# Replacements in a minibinder against a WD40 repeat protein

The target is a WD40 repeat domain-containing protein from Cyanophyceae.

Target sequence: WVNAIALTPDGKTVISGSDDNTIKIWDVETGAQKFTLTGHSYWVNAIALTPDGKTVISGSWDKTIKIWDVVTGAQKFTLTGHSNSVNAIALTPDGKTVISGSWDKTIKIWDVETRKEIATFTGEYSIQCCAVTADAIVAGESSGRLHFLRFQGR

Starting binder: MIVLNVEGIIIQVPEDKLKEIIRLFKYAHRSLAEKYKDADDETVDLISKLSAIVIALEEELAQ

Modelled complex:
């Protein structure tokens, strides 16, 4: 099953994450599968795309986040720290900050350039989804509880 | 910012870009649907979810 879909800002590329553990990059005009990105060892549940459309960030049941180059199909980095499945990925509009939600009951905040975890928020239950604005994070737990987190400083 | 859950797919769209993003998803759906007529289950699922995203975003625009 397809679990995640993103579209590049120019509308020329679709990116899909799947239960076959891969991310596929599709050329819209031709319909060609340009790349199949392998490296995750379990289902790809979430993806986010940088504002320039050149970088994909994926979250997986393999407990990792991976950063990929859309143009080349290359895996660039792996972010580790979650102790269970990564279910949700969001990216701030400036493309500098990744937010991840996990079955380990945490929301983690990562700096894209340094690839370091910069903050962790712990809820009571698994994190199922998240979204982000320029200055706020919204995340949903399996219980239905919502968390609203504001960025401090920048 | 508009945030939707469409069949398990989280879609996040700036309100001022809603019309443009609808147009881009419509084109992507049409293009892939025309290229893949007897596709495997995953490709069919992708195309179906692209259609569902368009419908959900159009409903947001009508509000």
């Amino acid at each position: 099953w397809v679990n995640a879909i993103a579209l590049t800002p120019d509308g020329k590329t679709v990116i899909s994450g799947s239960d076959d553990n891969t991310i596929k990059i599709w050329d819209v005009e031709t319909g060609a599968q340009k790349f199949t990105l392998t490296g995750h060892s379990y289902w790809v549940n979430a993806i986010a795309l940088t504002p320039d459309g050149k970088t994909v960030i994926s979250g997986s049941w393999d407990k990792t986040i991976k950063i990929w180059d859309v143009v080349t199909g290359a895996q660039k980095f792996t972010l580790t720290g979650h102790s269970n499945s990564v279910n949700a990925i969001a990216l701030t509009p400036d493309g500098k900050t990744v937010i991840s939600g996990s079955w380990d009951k945490t929301i983690k905040i990562w700096d894209v350039e340094t690839r370091k975890e910069i903050a962790t928020f712990t809820g009571e239950y698994s994190i199922q989804c998240c979204a982000v604005t320029a200055d706020a994070i919204v995340a949903g737990e399996s219980s239905g509880r919502l968390h609203f987190l504001r960025f401090q400083g920048r | 910012m508009i945030v939707l859950n469409v069949e398990g797919i989280i879609i996040q769209v700036p309100e001022d870009k809603l019309k443009e993003i609808i147009r881009l998803f419509k084109y992507a759906h049409r293009s892939l649907a025309e290229k893949y007529k007897d596709a495997d289950d995953e490709t069919v699922d992708l195309i179906s979810k692209l259609s569902a995203i368009v419908i959900a975003l159009e409903e947001e625009l009508a509000q």

Every structure and binding effect here is computed rather than measured.

## Trial 1: I10F, F25L and E42S

Problem: Would these binder replacements hurt its predicted grip relative to the parent (the best design so far)?

Solution: Yes, severely. In the parent, I10 grazes target C129 and C130, F25 packs against target L7, and E42 bonds with target S18 and K24. Serine cannot keep that salt bridge, but the variant has no reliable pose, and no replacement can be singled out.

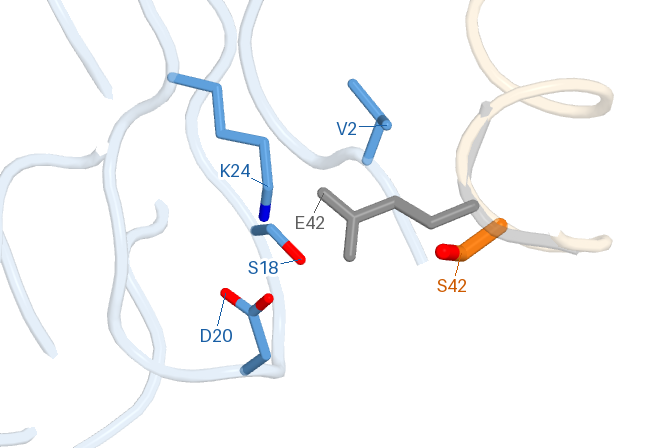
E42S is overlaid on the parent's pose near target S18, D20 and K24, with the old side chain gray, the new one orange and the target blue. In every panel, a dashed line is a polar contact in that particular model; the text follows the consensus of the predictions, so the two can differ.

## Trial 2: Y27F and A28I

Problem: What would you expect Y27F and A28I to do to binding?

Solution: Probably weaken it greatly. Both helix 1 positions rest against target V28, and Y27 hydrogen-bonds to target E29. Phenylalanine lacks that hydroxyl and isoleucine may crowd the surface, though no dependable pose confirms either idea.

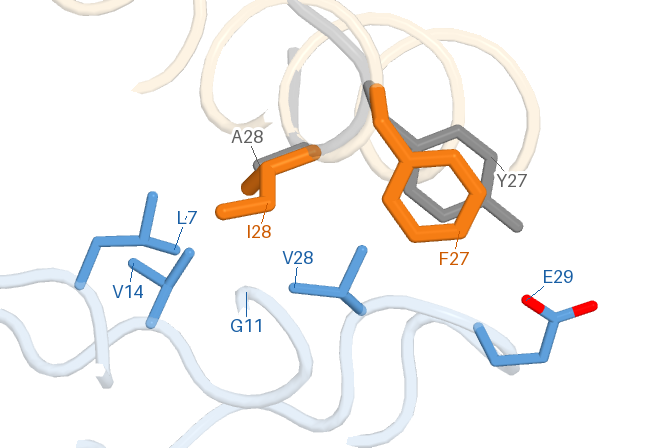
Y27F and A28I are overlaid on the parent's pose beside target V28 and E29.

## Trial 3: D16S, L24K and V44K

Problem: Label this variant as a predicted gain, loss or neutral change.

Solution: Gain, making it the new parent. L24 touches only target G11, whereas lysine lies along target D10 and G11 and hydrogen-bonds to the backbone of target P9. Its charge plausibly suits this acidic loop. Binder L46 loses target V14, and positions 16 and 44 make no lasting contact, but the three replacements share the credit.

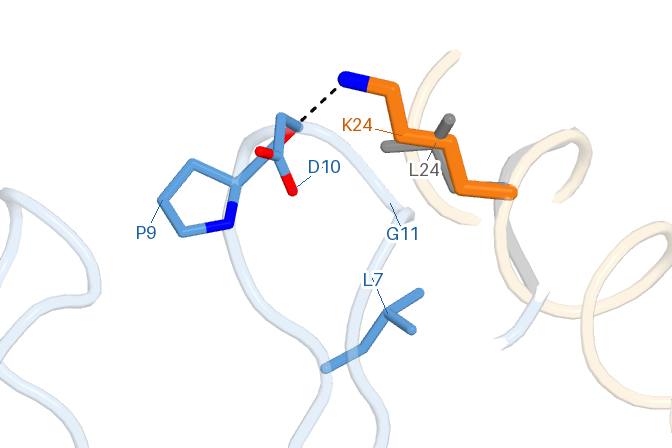
L24K is shown with target P9, D10 and G11.

## Trial 4: K35N and E42M

Problem: Would this pair hurt the predicted grip?

Solution: Yes, it would weaken it. Asparagine gives up K35's contacts with the target's E29–G31 loop. Methionine trades E42's bonds to target S18 and K24 for packing on target W1, V2, S18 and D20. Binder Y36 also disengages, while binder L32 gains target W26. The added packing apparently cannot repay these losses.

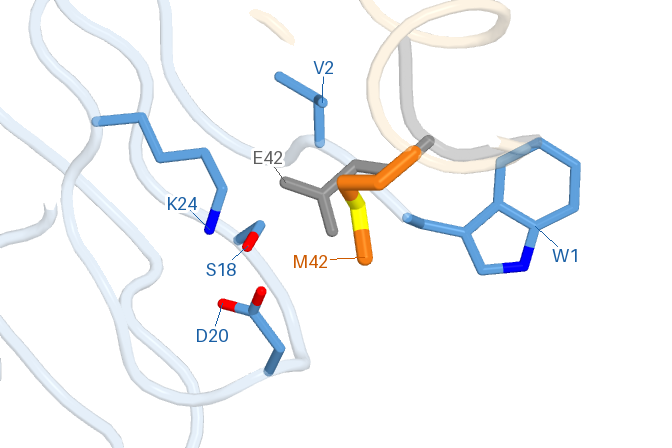
E42M is shown with target W1, V2, S18, D20 and K24.

## Trial 5: Q12L, Y27D and A28V

Problem: What would you expect these replacements to do to binding?

Solution: Probably weaken it sharply. Q12, on strand 2, packs against target A131, while Y27 and A28 cover target V28. Aspartate would bring negative charge near target E29, but without a trustworthy pose the cause stays open.

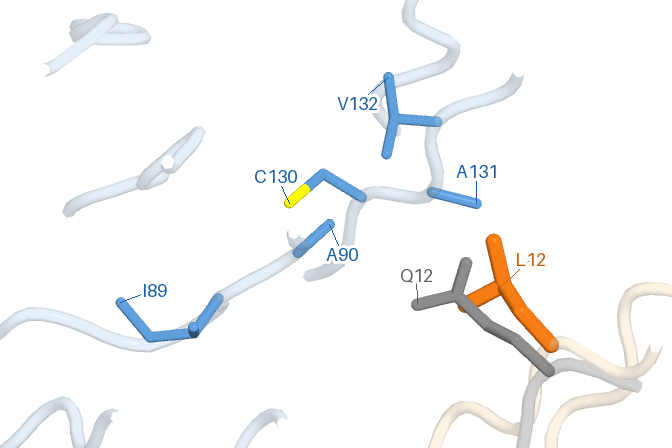
Q12L is overlaid on the parent's pose near target A131 and V132.

## Trial 6: Y27F

Problem: Label Y27F alone as a predicted gain, loss or neutral change.

Solution: Neutral, so the parent stays. Either ring packs against target V28, suggesting that the hydroxyl is dispensable. Elsewhere, binder L46 gains target S16 and binder K35 loses target T30. This casts suspicion on A28I in trial 2, although the parent differs.

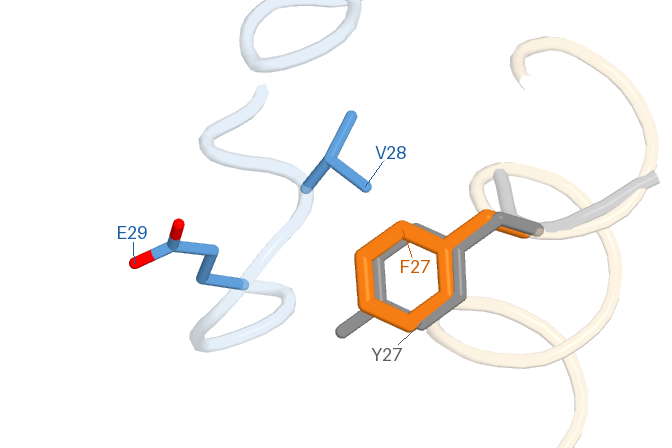
Y27F is shown with target V28 and E29.

## Trial 7: T43V

Problem: Would T43V hurt the predicted grip?

Solution: Yes, badly. T43, on helix 2, packs against target W26. Valine is similar in size but has no hydroxyl, and it yields no reliable pose. The contacts do not explain so large an effect.

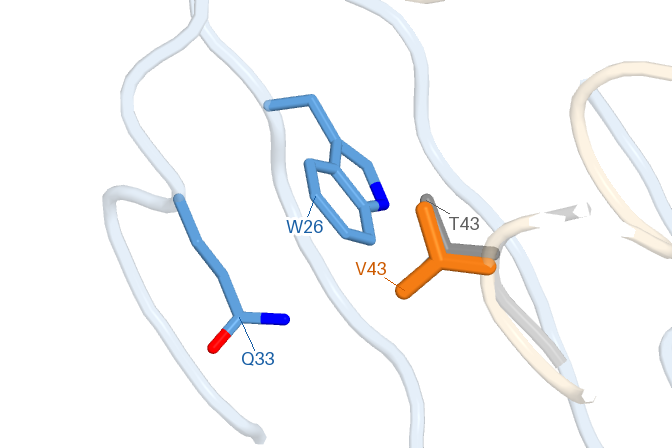
T43V is shown with target W26 and Q33.

## Trial 8: V3T and L50E

Problem: What would you expect V3T and L50E to do to binding?

Solution: Probably weaken it greatly. V3, on strand 1, meets target A131, and L50, on helix 2, brushes target I5. Both replacements put polar groups by nonpolar surfaces, which may be why no convincing pose emerges.

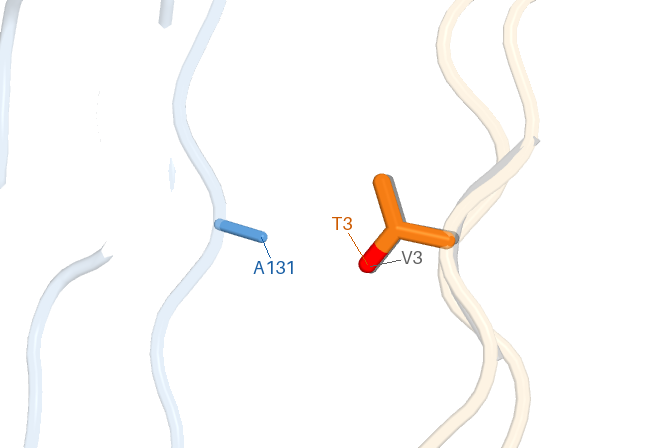
V3T is overlaid on the parent's pose beside target A131.

## Trial 9: G8F, E20G and E42Q

Problem: Label this variant as a predicted gain, loss or neutral change.

Solution: A large loss, with no settled pose. G8 and E20 only skim target N3 and P9, respectively. Phenylalanine could strain the binder's loop, glycine could loosen helix 1, and glutamine removes E42's salt bridge to target K24. These possibilities cannot be separated.

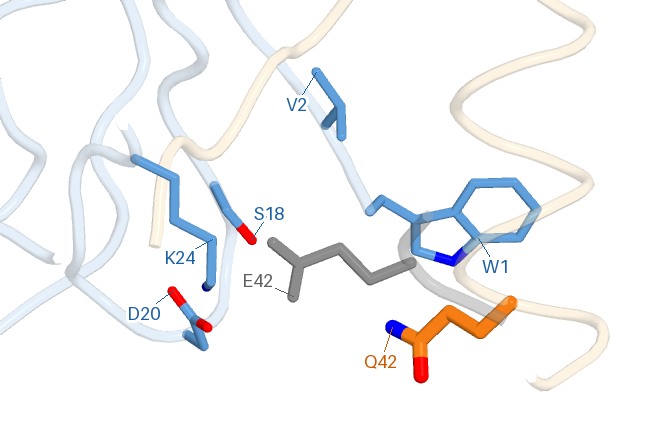
E42Q is overlaid on the parent's pose near target S18, D20 and K24.

## Trial 10: L32M

Problem: Would L32M hurt the predicted grip?

Solution: Yes, it would weaken it. Leucine on helix 1 touches target G31, while methionine reaches target V14 and W26 instead. That hydrophobic contact brings no net benefit, perhaps because the more flexible side chain costs more to hold still.

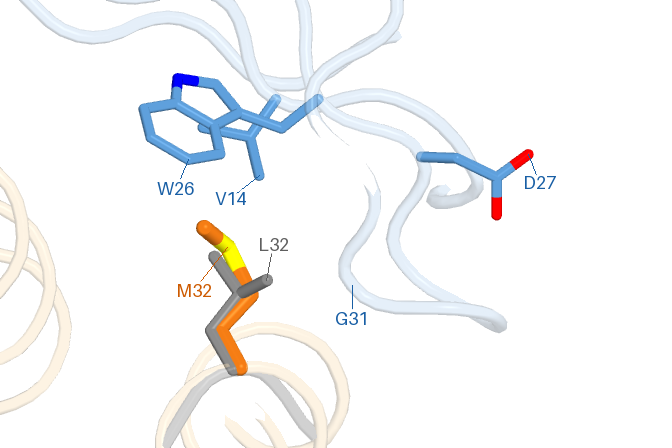
L32M is shown with target V14, W26 and G31.

## Trial 11: I53W

Problem: What would you expect I53W to do to binding?

Solution: Probably weaken it drastically. I53, on helix 2, fits against target I5. With tryptophan there is no dependable pose, suggesting too little room for its double ring.

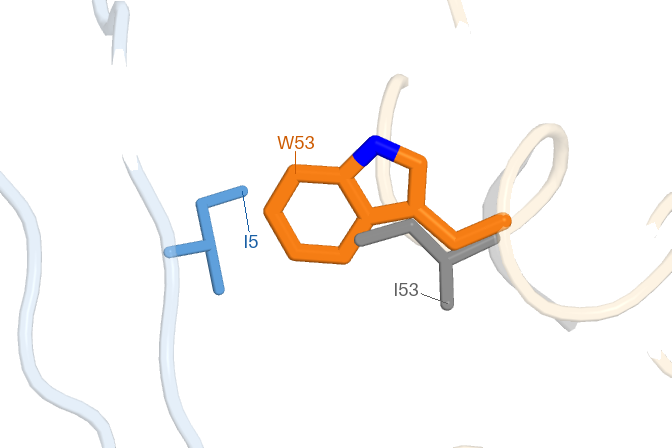
I53W is overlaid on the parent's pose beside target I5.

## Trial 12: I22V and F25Y

Problem: Label this pair as a predicted gain, loss or neutral change.

Solution: Gain, and both replacements carry forward. On helix 1, tyrosine keeps F25's aromatic packing against target L7, while position 22 has no regular target contact before or after. The contacts neither explain the gain nor show which replacement supplies it.

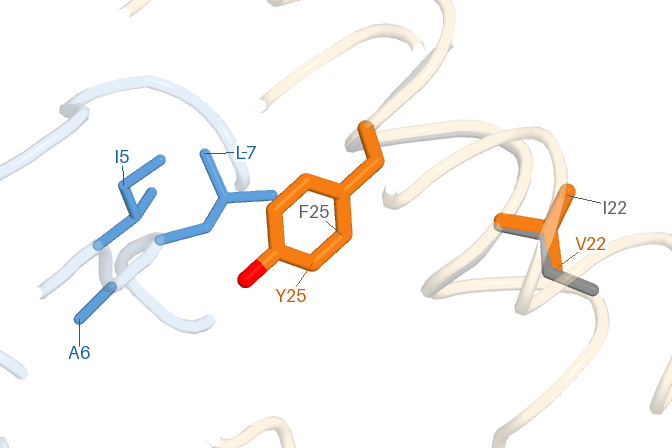
I22V and F25Y are shown with target I5, A6 and L7.

## Trial 13: I9T

Problem: Would I9T hurt the predicted grip?

Solution: Yes, it would weaken it. I9, on strand 2, spans target V2, N3, A4 and I5, but threonine keeps only target I5. The smaller, more polar side chain seems to cover this stretch poorly.

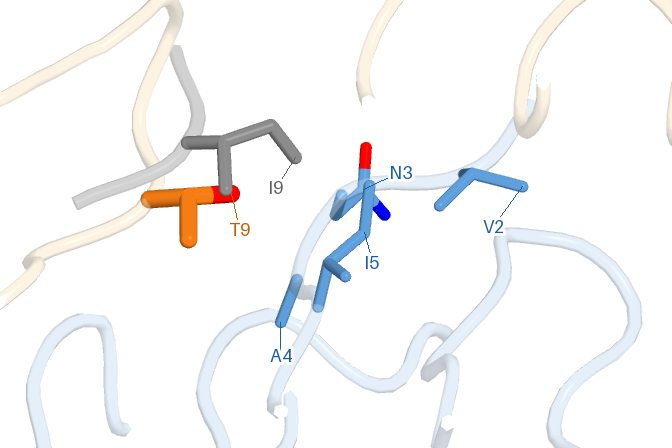
I9T is shown with target V2 through I5.

## Trial 14: I9V, K24E and E42L

Problem: What would you expect these replacements to do to binding?

Solution: Probably weaken it severely. Valine shortens the side chain covering target V2 through I5, glutamate puts like charge beside target D10, and leucine cannot hydrogen-bond to target S18. Any of these could contribute, and no reliable pose distinguishes them.

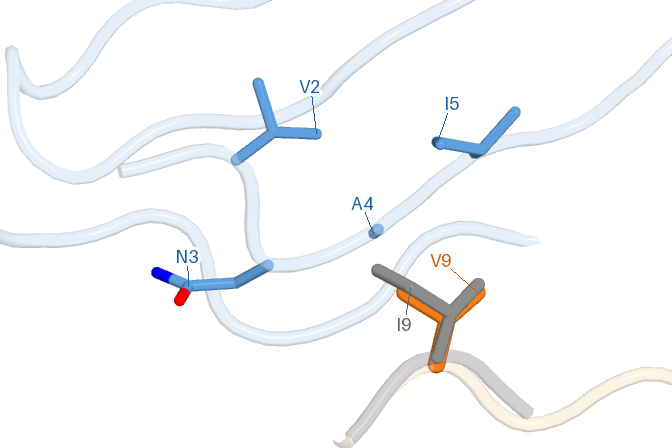
I9V is overlaid on the parent's pose along target V2 through I5.

## Trial 15: E42R and L50F

Problem: Label this pair as a predicted gain, loss or neutral change.

Solution: A large loss, without a credible pose. E42 hydrogen-bonds to target S18 near the like-charged target D20. Arginine could relieve that repulsion but would approach the positive target K24. Phenylalanine adds bulk where L50 grazes target I5, so either replacement may be responsible.

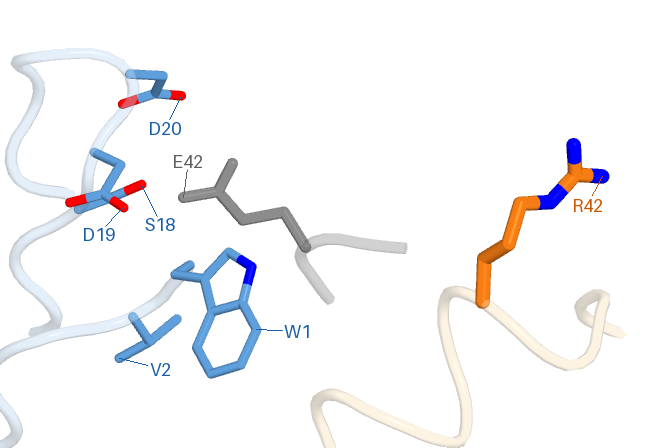
E42R is overlaid on the parent's pose near target S18, D19 and D20.

## Trial 16: D45N and L46W

Problem: Would this pair hurt the predicted grip?

Solution: Yes, greatly. Asparagine loses D45's hydrogen bond to the backbone of target V2 and only brushes target W1. Tryptophan keeps L46's contacts with target V2 and W26 but trades target I5 for V14. Binder L32, E42 and T43 also lose contacts, suggesting that the pair unseats the helices.

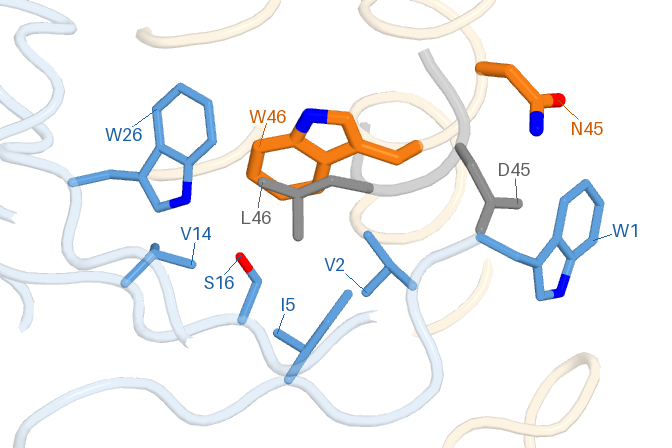
D45N and L46W are shown with target W1, V2, I5, V14 and W26.

## Trial 17: Q12L

Problem: What would you expect Q12L alone to do to binding?

Solution: Probably weaken it sharply. Leucine still packs against target A131, but glutamine's hydrogen bond to the backbone of target V132 disappears. Binder D45 gains contact with target W1, to no net benefit. The polar amide appears important at this strand.

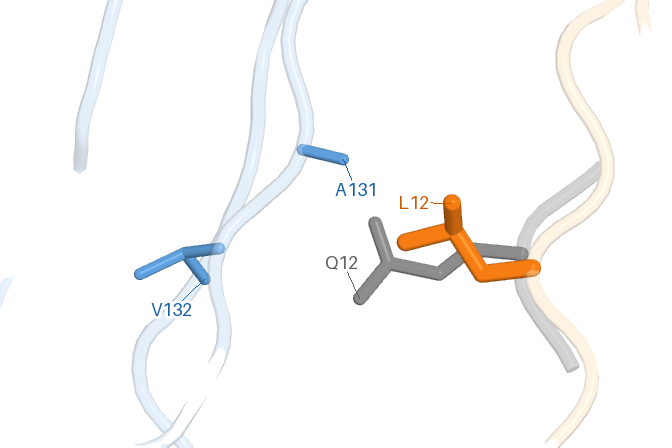
Q12L is shown with target A131 and V132.

## Trial 18: Y36N

Problem: Label Y36N as a predicted gain, loss or neutral change.

Solution: Gain, so it is kept. In the loop between the helices, asparagine preserves the hydrogen bond to the backbone of target G31 but gives up tyrosine's packing on target W26 and G31. Binder L32 shifts from target G31 to W26 and V28, and binder D45 gains target W1. The smaller side chain may let the helices settle better.

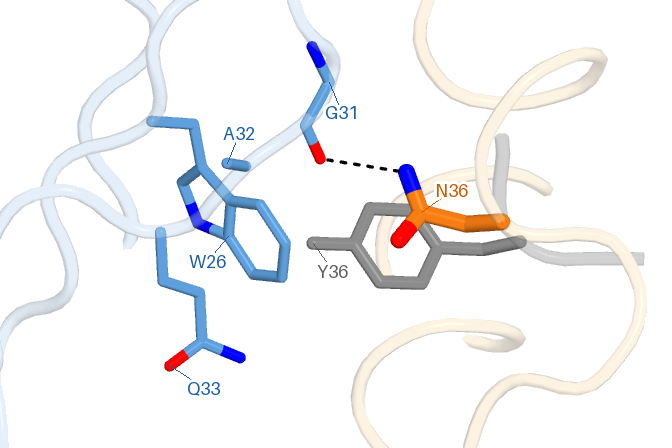
Y36N is shown with target W26, G31, A32 and Q33.

## What this target wants from a binder

The best design carries D16S, I22V, L24K, F25Y, Y36N and V44K. It has a confidently modelled interface and is predicted to bind far better than the starting binder.

Final binder: MIVLNVEGIIIQVPESKLKEIVRKYKYAHRSLAEKNKDADDETKDLISKLSAIVIALEEELAQ

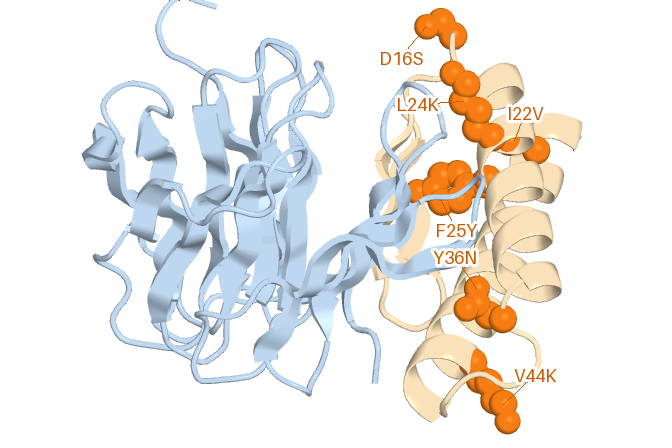
The final complex shows the target in pale blue, the binder in pale orange and the changed side chains as orange spheres.

The predictions favor moderately sized hydrophobic side chains on the target's nonpolar surface: binder I9 and I53 at target I5, binder L32 at target W26, and binder L46 at both. Binder position 27 accepts tyrosine or phenylalanine against target V28. Binder Y25 at target L7 and binder K24 at the target's P9–G11 loop are favored too, though each arrives with other replacements.

Polar groups are favored where they meet the target's backbone: binder Q12 at V132, N36 at G31 and, less directly tested, K35 at E29 and D45 at V2. Binder T43 is best retained, as is E42, although the latter is never replaced alone.

The predictions disfavor tryptophan at binder position 53, threonine at 9, leucine at 12 and methionine at 32. Extra bulk at binder positions 28, 46 and 50 is also suspect, on the weaker evidence of combined replacements.